# Reading an antibody interface against an SDR family oxidoreductase

The target is an NAD(P)-dependent oxidoreductase of the short-chain dehydrogenase/reductase (SDR) family, from Actinomycetes. The sequence may cover only one domain.

Target: MSRTYLITGAASGIGKATATRLKAQGHTVIGADLGDADIVTDLATPEGRAHLVQRAGELSGGRLDAVIAGAGLAGFEPRA

The binder is an antibody Fv, starting as: VH: EVQLQQPGPVLVKPGASVRMSCKASGYTFTKGYMNWVKQSHGKSLEWIGIIVPRSGLTKYNQKFKGKATLTVDTSSSTAYMELNSLTSEDSAVYYCTRDKANIPYDYGLHYWGQGTSVTVSS VL: DVVLTQTPLSLPVNIGDQASISCKSTKSLVFGKGYNSLDWYLQKPGQSPQLLIYLASKRASGVPDRFSGSGSGTDFTLKISRVEAEDLGVYYCFQTLGTSTFGSGTKLEIK

This is the structural model for those sequences.
């Protein structure tokens, strides 16, 4: 059954690997990161979190099956 | 300057398919999501769907699911829309338009192509 | 889903008049810290639509200050303080919260 995932920290590390794995299993993956991702945003800021909510809602049609924090907790590693 | 170049008018027969292009220039193609909009003659605008150029991820207006297929070719900075099983109700002008994908709170469609007029003749 | 209803559907004016266009949403368009996901577009005769206002009240680059947007939640207004000939055309509101939708359109035309 195809599911829709939002993965934070999707540009590197465990998040990138998880995104790749889920896509290979036939799932829809929306990636979010400060770097190379579908949604580029800084989750350390309120503006960045609101941006994530808006774009993830748009791309998922308001339905997510899971949210995975791939880059650790309070947010995402800076890329610059 | 940002430009979205669309082909000129096309005439097609009912039941056929048509694939139209939207060639982007003046920005990094992956920095904007590409939207497609339909305008039937003398009528309002209808949002068809959106594609994320980085991944090809799409979201469709349910009305157009199964009718429209959105794709991208990032090597040529070109977005495509294919319409299948054409009927007279598909006769319209079709615009590509992009937002500024990754700017928080700025979701406006800042750049528009000139539109491709599709006429489905019986 | 979200339906945007514009009034009036046709707005005849003289050059120099004030004009006011309403857009009402069936659902609140508020997100984040009180931002409103509502745009205004103008389509001049024979042209592609162009963005005028985003986030209910922010003017896009190059848009004259005679255009102003206001409102929040479900009720939004576009005002033109002094209509010029180049302002004639059809105005659309547009929302991007969830599945994106356009309003029905308001034609601004000469009396």
């Amino acid at each position: 059954m195809s599911r829709t995932y939002l993965i934070t920290g999707a540009a590197s590390g465990i998040g990138k690997a998880t995104a790749t794995r889920l896509k290979a299993q036939g799932h829809t993956v929306i990636g979010a990161d400060l770097g190379d991702a579908d949604i580029v945003t800084d989750l350390a800021t309120p503006e960045g979190r609101a941006h994530l909510v808006q774009r993830a809602g748009e791309l998922s049609g308001g339905r997510l099956d899971a949210v995975i924090a791939g880059a650790g907790l309070a947010g995402f590693e800076p890329r610059a | 300057e940002v430009q979205l170049q669309q082909p000129g008018p096309v005439l097609v027969k009912p039941g056929a398919s048509v694939r139209m292009s939207c060639k982007a220039s003046g920005y990094t193609f992956t920095k904007g999501y590409m939207n497609w909009v339909k305008q039937s003659h003398g009528k309002s605008l209808e949002w068809i769907g959106i594609i994320v150029p980085r991944s090809g991820l799409t979201k469709y207006n349910q009305k157009f699911k199964g009718k429209a297929t959105l794709t991208v070719d990032t090597s040529s900075s070109t977005a495509y829309m294919e319409l299948n099983s054409l009927t007279s109700e598909d006769s319209a002008v079709y615009y590509c338009t992009r937002d500024k994908a990754n700017i928080p709170y700025d979701y406006g469609l800042h750049y528009w192509g000139q539109g491709t007029s599709v006429t489905v003749s019986s | 889903d979200v339906v945007l209803t514009q009034t009036p559907l046709s707005l005849p004016v003289n050059i120099g008049d004030q004009a006011s266009i309403s857009c009402k949403s069936t659902k609140s368009l508020v997100f984040g810290k009180g931002y409103n996901s509502l745009d205004w577009y103008l389509q001049k005769p024979g042209q592609s639509p162009q963005l005028l206002i985003y986030l209910a009240s922010k003017r896009a680059s190059g848009v004259p200050d005679r255009f102003s947007g206001s409102g929040s939640g479900t009720d939004f207004t576009l005002k033109i303080s002094r209509v010029e000939a180049e302002d004639l055309g059809v105005y659309y509101c547009f929302q991007t919260l969830g599945t994106s939708t356009f309003g029905s359109g308001t034609k601004l035309e000469i009396k």

The site combines a helical stretch from E47 to S60, strand residues including I30 and V40, and loops including the acidic D36 and D38. Binder residues carry H: or L: for the heavy or light chain, numbered sequentially along each, and unprefixed residues belong to the target. All structures and outcomes here are computed from models of the interface, not measured. Each design is built on the running best and compared with it.

## Design 1: H:L57W + L:F31H

H:L57, in CDR-H2, rests against I30 and L59, while L:F31, in CDR-L1, grazes Q54. How do tryptophan and histidine fare here?

Prediction: The design comes out far behind, with no reliable binding pose. Tryptophan may be too bulky for the hydrophobic patch, but either change could be responsible.

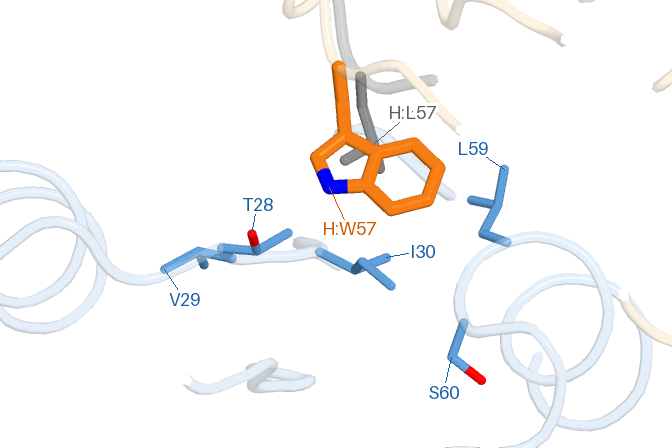
H:L57W near I30 and L59, with the old side chain gray, the new one orange and target residues blue. Dashes in these pictures mark polar contacts in a single prediction; the text goes by what most predictions agree on, which may be fewer bonds.

## Design 2: H:I50K

H:I50, in CDR-H2, lightly touches R55, E58 and L59. What does a positive charge do here?

Prediction: Predicted affinity decreases. Lysine forms a salt bridge with E58 but also sits near the positive R55. Repulsion, or the cost of burying a charge, probably outweighs the new pairing.

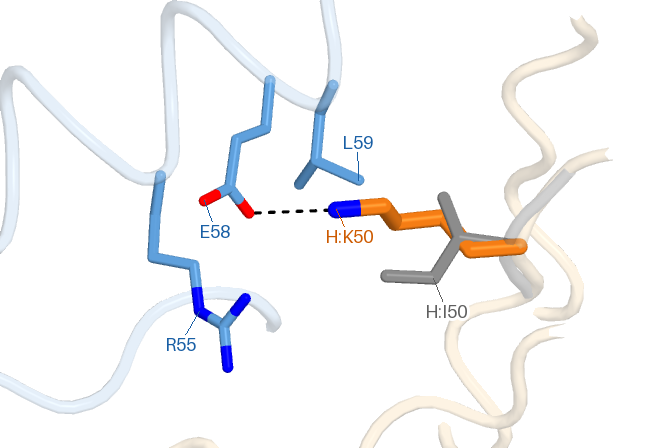
H:I50K beside R55, E58 and L59.

## Design 3: H:V52I + H:S55R

In CDR-H2, H:V52 lies against D38 and L59, and H:S55 hydrogen-bonds to D38. What follows when both grow?

Prediction: The calculation strongly disfavors the pair. Arginine makes a salt bridge with D38 but approaches the positive K23, and isoleucine keeps only the L59 contact. The pose shifts and H:Y107 loses its hydrogen bond to H51, suggesting that this corner has little spare room.

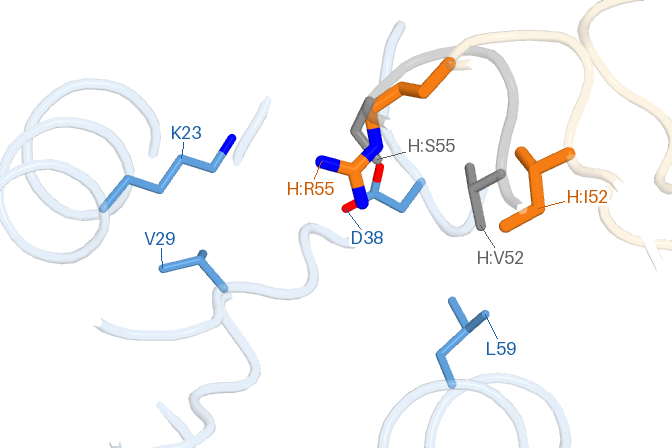
H:V52I + H:S55R near K23, D38 and L59.

## Design 4: H:N102D + H:P104G

In CDR-H3, H:N102 hydrogen-bonds to the V40 backbone, and H:P104 leans on E47 and H51. How does the loop respond to aspartate and glycine?

Prediction: The outcome is about level, and the running best stays. Aspartate only brushes V40 and H51, and glycine makes no lasting contact. These losses do not explain the unchanged result.

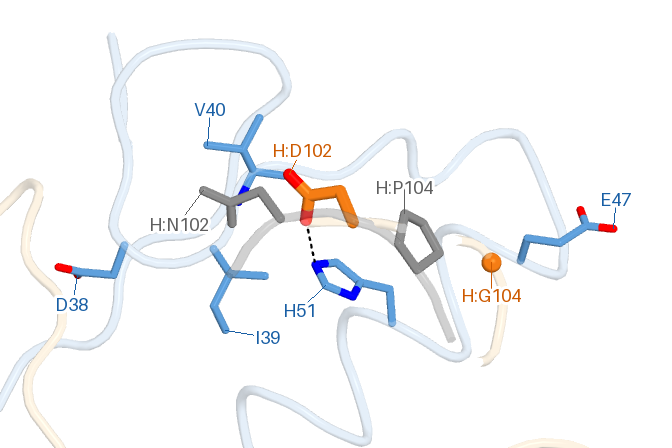
H:N102D + H:P104G near V40, E47 and H51.

## Design 5: H:S55V + L:T96S

H:S55 hydrogen-bonds to D38, and L:T96, in CDR-L3, to Q54. What happens when one residue loses its hydroxyl and the other a methyl?

Prediction: Predicted affinity decreases sharply, and no convincing pose emerges. Valine cannot supply the side-chain bond to D38, a plausible cause, though the light-chain change may also contribute.

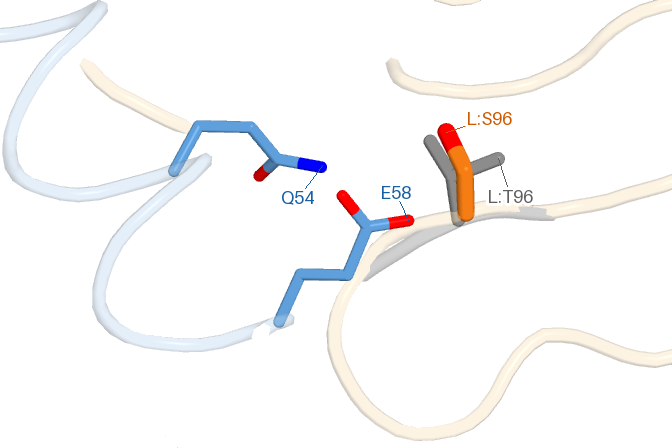
L:T96S near Q54 and E58, with the variant laid onto the earlier pose.

## Design 6: H:S55E + H:Y105K

H:S55 bonds to D38, while H:Y105, in CDR-H3, sits against E47 and A50. How do two charged replacements compare?

Prediction: They fall far behind, without a dependable pose. Lysine could in principle pair with E47, but glutamate would bring a negative charge toward D38. That repulsion is a reasonable suspect, though not tested separately.

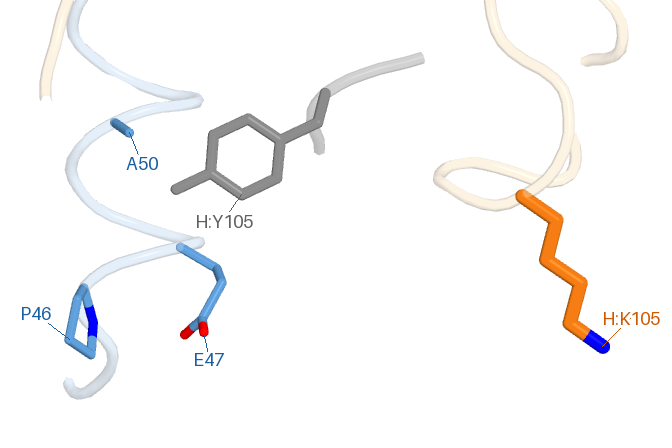
H:Y105K near E47 and A50, with the variant laid onto the earlier pose.

## Design 7: H:I50R + L:K33G

H:I50 skims R55, E58 and L59, and L:K33, in CDR-L1, has no persistent target contact. What do arginine and glycine bring?

Prediction: The calculation disfavors this design. Arginine lies against E58 and L59 and hydrogen-bonds to the E58 backbone, while glycine stays out of contact. Together with design 2, this hints that a long, positive side chain is a poor fit near R55.

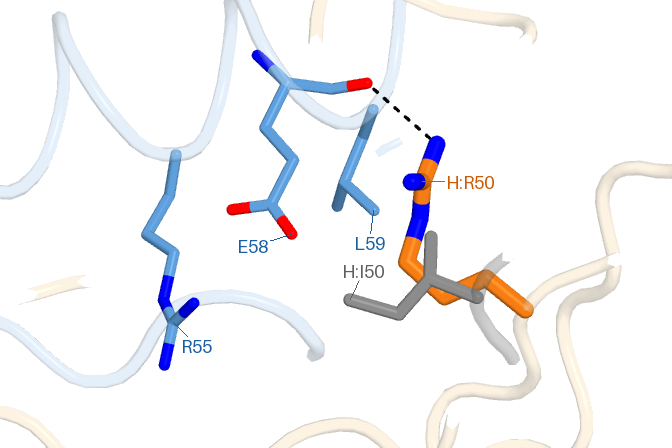
H:I50R beside R55, E58 and L59.

## Design 8: H:Y33S + H:Y107W

H:Y33, in CDR-H1, bonds to the D38 backbone and covers R55 and L59. H:Y107, in CDR-H3, bonds to H51 and contacts Q54 and R55. What if one shrinks and the other grows?

Prediction: The design comes out behind, in a shifted pose. Serine bonds to R55 but gives up the tyrosine's other contacts. Tryptophan rests on A50, H51 and Q54 without the H51 hydrogen bond. Tyrosine's combination of ring and hydroxyl may matter at either position.

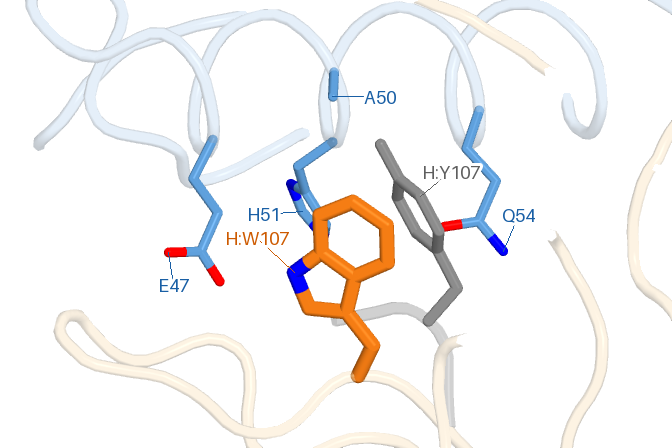
H:Y107W near A50, H51 and Q54, with the old binder laid onto the new pose.

## Design 9: H:K100G + L:T99G

H:K100, in CDR-H3, just reaches R55, and L:T99, in CDR-L3, has no stable contact. What comes of removing both side chains?

Prediction: Predicted affinity increases, and both changes enter the running best. L:G99 makes a backbone-to-backbone hydrogen bond with G57, while H:G100 still grazes R55. H:I50 settles against L59 and H:N102 gains a bond to the D38 backbone, though H:Y107 loses packing on H51. A closer backbone approach could explain the gain, as could removing a positive charge near R55.

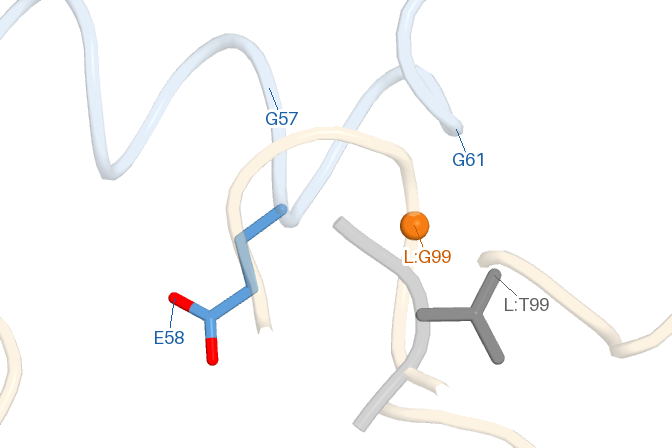
L:T99G near G57, E58 and G61.

## Design 10: H:Y105N

H:Y105 now lies against G48 and H51. How does a small amide compare with the ring?

Prediction: The calculation is essentially neutral, so tyrosine stays. Asparagine makes no consistent contact, H:D106 loses its backbone bond to R55, and H:Y107 no longer rests on Q54. The ring appears dispensable here, though the contacts do not show why.

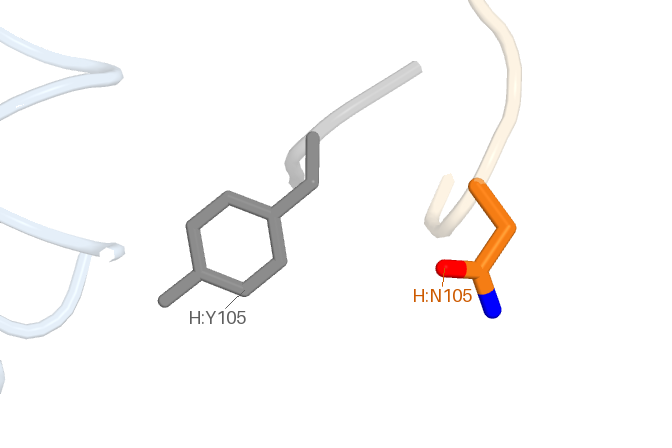
H:Y105N, with the old binder laid onto the new pose and no target residue near enough to draw.

## Design 11: H:V52I

H:V52 sits against D38 and L59. What does this change from design 3 do by itself?

Prediction: It comes out behind. Isoleucine keeps both contacts, and H:R54 even gains a bond to the D36 backbone. The contacts offer no explanation, but the extra carbon may strain a snug fit.

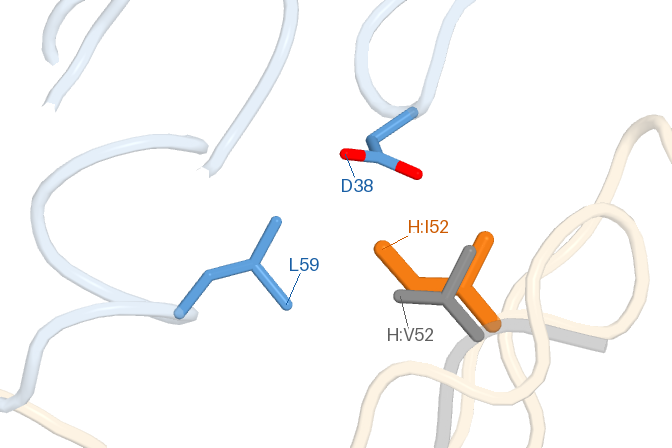
H:V52I beside D38 and L59.

## Design 12: H:N35H

H:N35, in CDR-H1, makes only a glancing contact with E58. What does a histidine ring do there?

Prediction: Predicted affinity decreases steeply. Histidine merely brushes R55 and E58. Although L:S100 gains a bond to E58, H:Y33 loses its L59 contact and H:N102 its bonds to the D38 and V40 backbone. The ring probably displaces neighbors that do more at the interface.

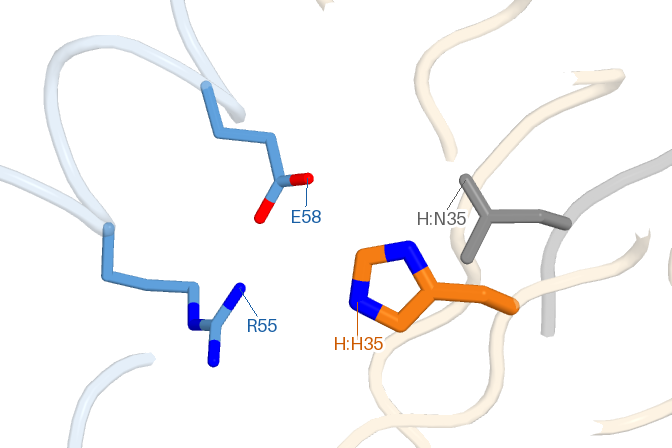
H:N35H near R55 and E58.

## Design 13: L:G32T

L:G32, in CDR-L1, scarcely meets A50. What is the effect of giving it a side chain?

Prediction: The change is disfavored. Threonine rests on A50, but hydrogen bonds disappear between H:A101 and H51, H:N102 and D38, and L:T96 and E58. A small local gain seems to unsettle the wider fit.

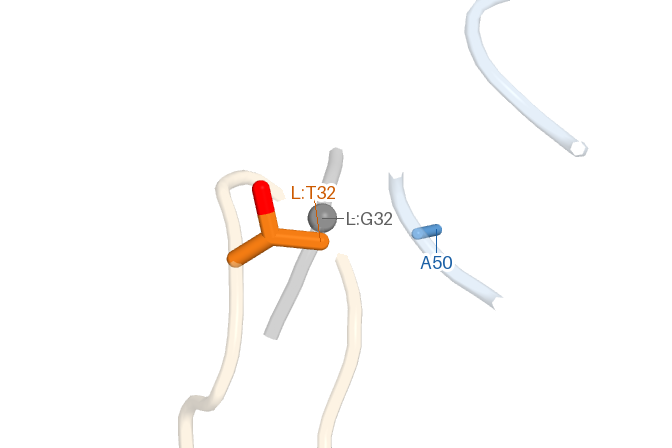
L:G32T beside A50.

## Design 14: H:Y105E + L:F31L

H:Y105 contacts G48 and H51, and L:F31 now covers A50 and Q54. How does the design fare without these rings?

Prediction: It comes out behind. Glutamate finds no steady partner, while leucine touches A50, V53 and Q54. H:Y107 gains a bond to Q54, but H:A101 and H:D106 lose their backbone bonds to H51 and R55. Since asparagine was tolerated in place of H:Y105, the added negative charge or the loss of L:F31 is the likelier cause.

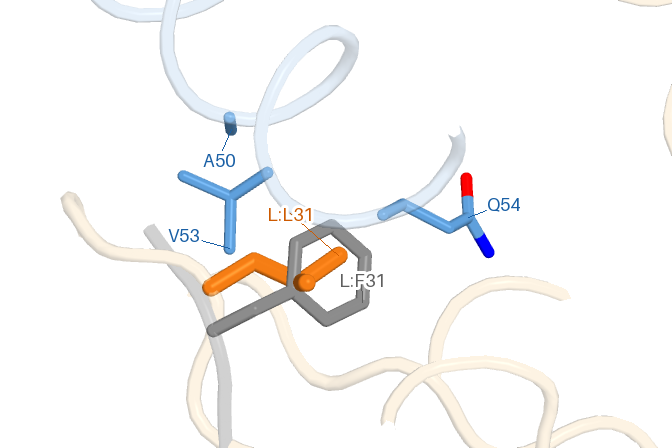
L:F31L near A50, V53 and Q54.

## Design 15: H:S55N + L:S37R

H:S55 hydrogen-bonds to D38, and L:S37, in CDR-L1, lightly touches Q54. What happens with larger polar residues?

Prediction: The calculation strongly disfavors them and finds no trustworthy pose. Asparagine may fit poorly beside D38, or arginine may crowd Q54 and repel R55. Each replacement of H:S55 so far has fared badly, but always alongside another change.

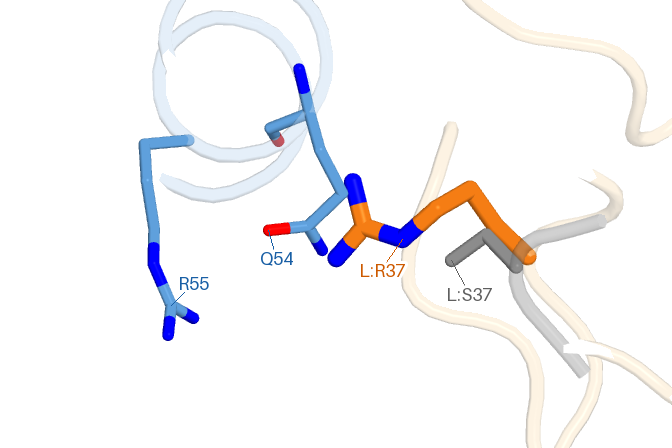
L:S37R near Q54 and R55, with the variant laid onto the earlier pose.

## Design 16: H:Y105F + L:G99V

H:Y105 lies on G48 and H51, and L:G99 bonds to G57 through its backbone. How do two more hydrophobic residues compare?

Prediction: Predicted affinity decreases greatly. Phenylalanine contacts E47 and A50, while valine loses the G57 bond and only grazes G61. H:I50 also loses its packing on E58 and L59. Valine is branched like the original threonine, which also lacked the G57 bond, so it may block a close approach, though its effect is not isolated.

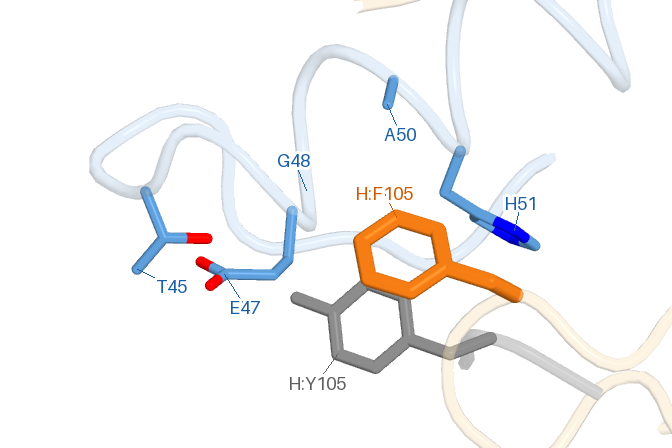
H:Y105F near E47, G48, A50 and H51.

## Design 17: L:G98F

L:G98, in CDR-L3, skims G57, G61 and G62. What does a large aromatic side chain do here?

Prediction: The design comes out ahead and becomes the running best. Phenylalanine touches the same glycines only lightly, but L:T96 gains a backbone bond to Q54 and H:L57 now meets D38. The benefit may be indirect, perhaps through a steadier loop.

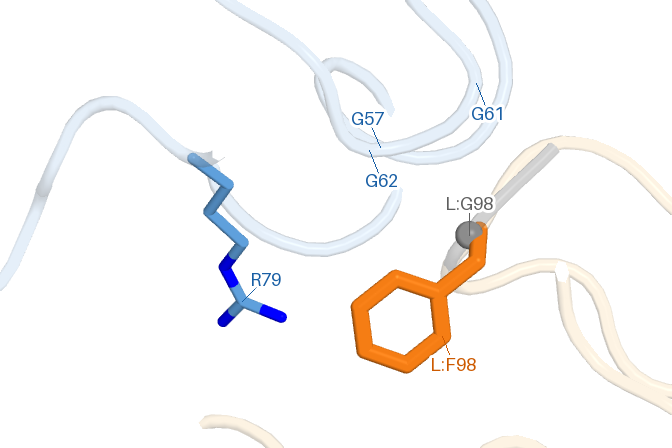
L:G98F near G57, G61 and G62.

## Design 18: H:K59L + H:D99N

H:K59, in CDR-H2, lies along L59 and S60 and bonds to the S60 backbone. H:D99, in CDR-H3, forms a salt bridge with R55 but sits near the negative E58. What follows from removing both charges?

Prediction: The calculation favors the pair, and both changes are kept. Leucine retains the packing without the hydrogen bond, and asparagine trades the salt bridge for a hydrogen bond to E58. H:L57 loses its D38 contact. Relieving repulsion with E58 may help, as may placing a hydrophobic residue against L59.

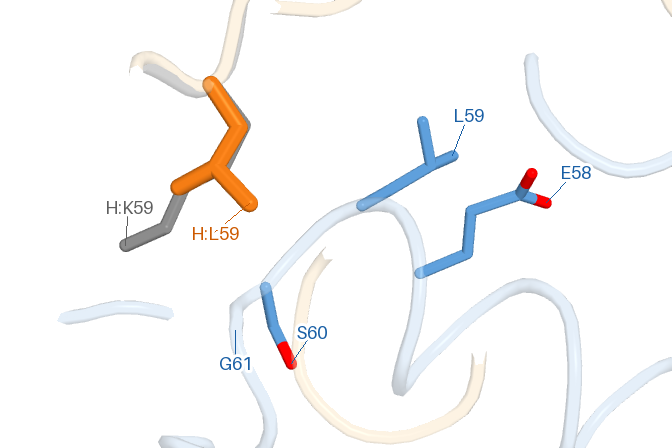
H:K59L near E58, L59, S60 and G61.

## What this target wants from a binder

Design 18 is the overall best, carrying H:K59L + H:D99N + H:K100G + L:G98F + L:T99G. It comes out far ahead of the start in the prediction, with a confidently modelled interface.

Final design: VH: EVQLQQPGPVLVKPGASVRMSCKASGYTFTKGYMNWVKQSHGKSLEWIGIIVPRSGLTLYNQKFKGKATLTVDTSSSTAYMELNSLTSEDSAVYYCTRNGANIPYDYGLHYWGQGTSVTVSS VL: DVVLTQTPLSLPVNIGDQASISCKSTKSLVFGKGYNSLDWYLQKPGQSPQLLIYLASKRASGVPDRFSGSGSGTDFTLKISRVEAEDLGVYYCFQTLFGSTFGSGTKLEIK

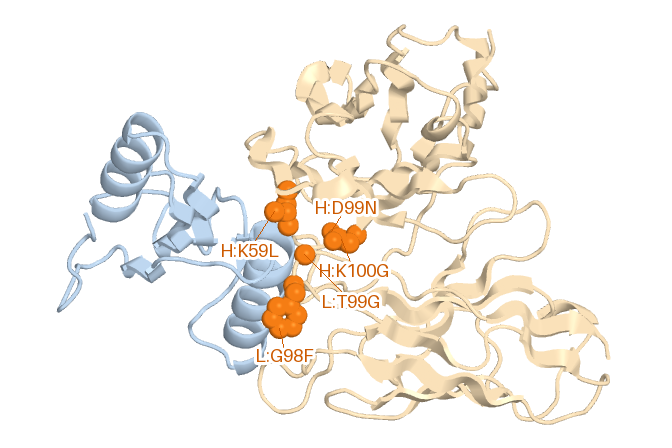
The whole final complex, with the target pale blue, the binder pale orange and side chains that differ from the start as orange spheres.

Around L59, the predictions favor a hydrophobic cluster of H:Y33, H:I50, H:V52, H:L57 and H:L59. At the acidic loop, they favor keeping H:R54 paired with D36 and the small hydroxyl of H:S55 bonded to D38, although neither was changed alone.

Along the helix, the favored design uses neutral H:N99 beside the opposite charges of R55 and E58, L:T96 bonded to Q54, and the rings of H:Y107 and L:F31 against H51, Q54 and A50. Backbone bonds from H:A101, H:D106 and L:G99 reach H51, R55 and G57. H:N102 and H:Y105 contact the region around V40 and T41, but both tolerated a replacement earlier.

The predictions favor keeping H:N35, H:V52 and L:G32 small, with glycine at L:99 and room for a ring at L:98. They disfavor a positive charge at H:50 and, more generally, a new contact or salt bridge that comes at the expense of the surrounding fit.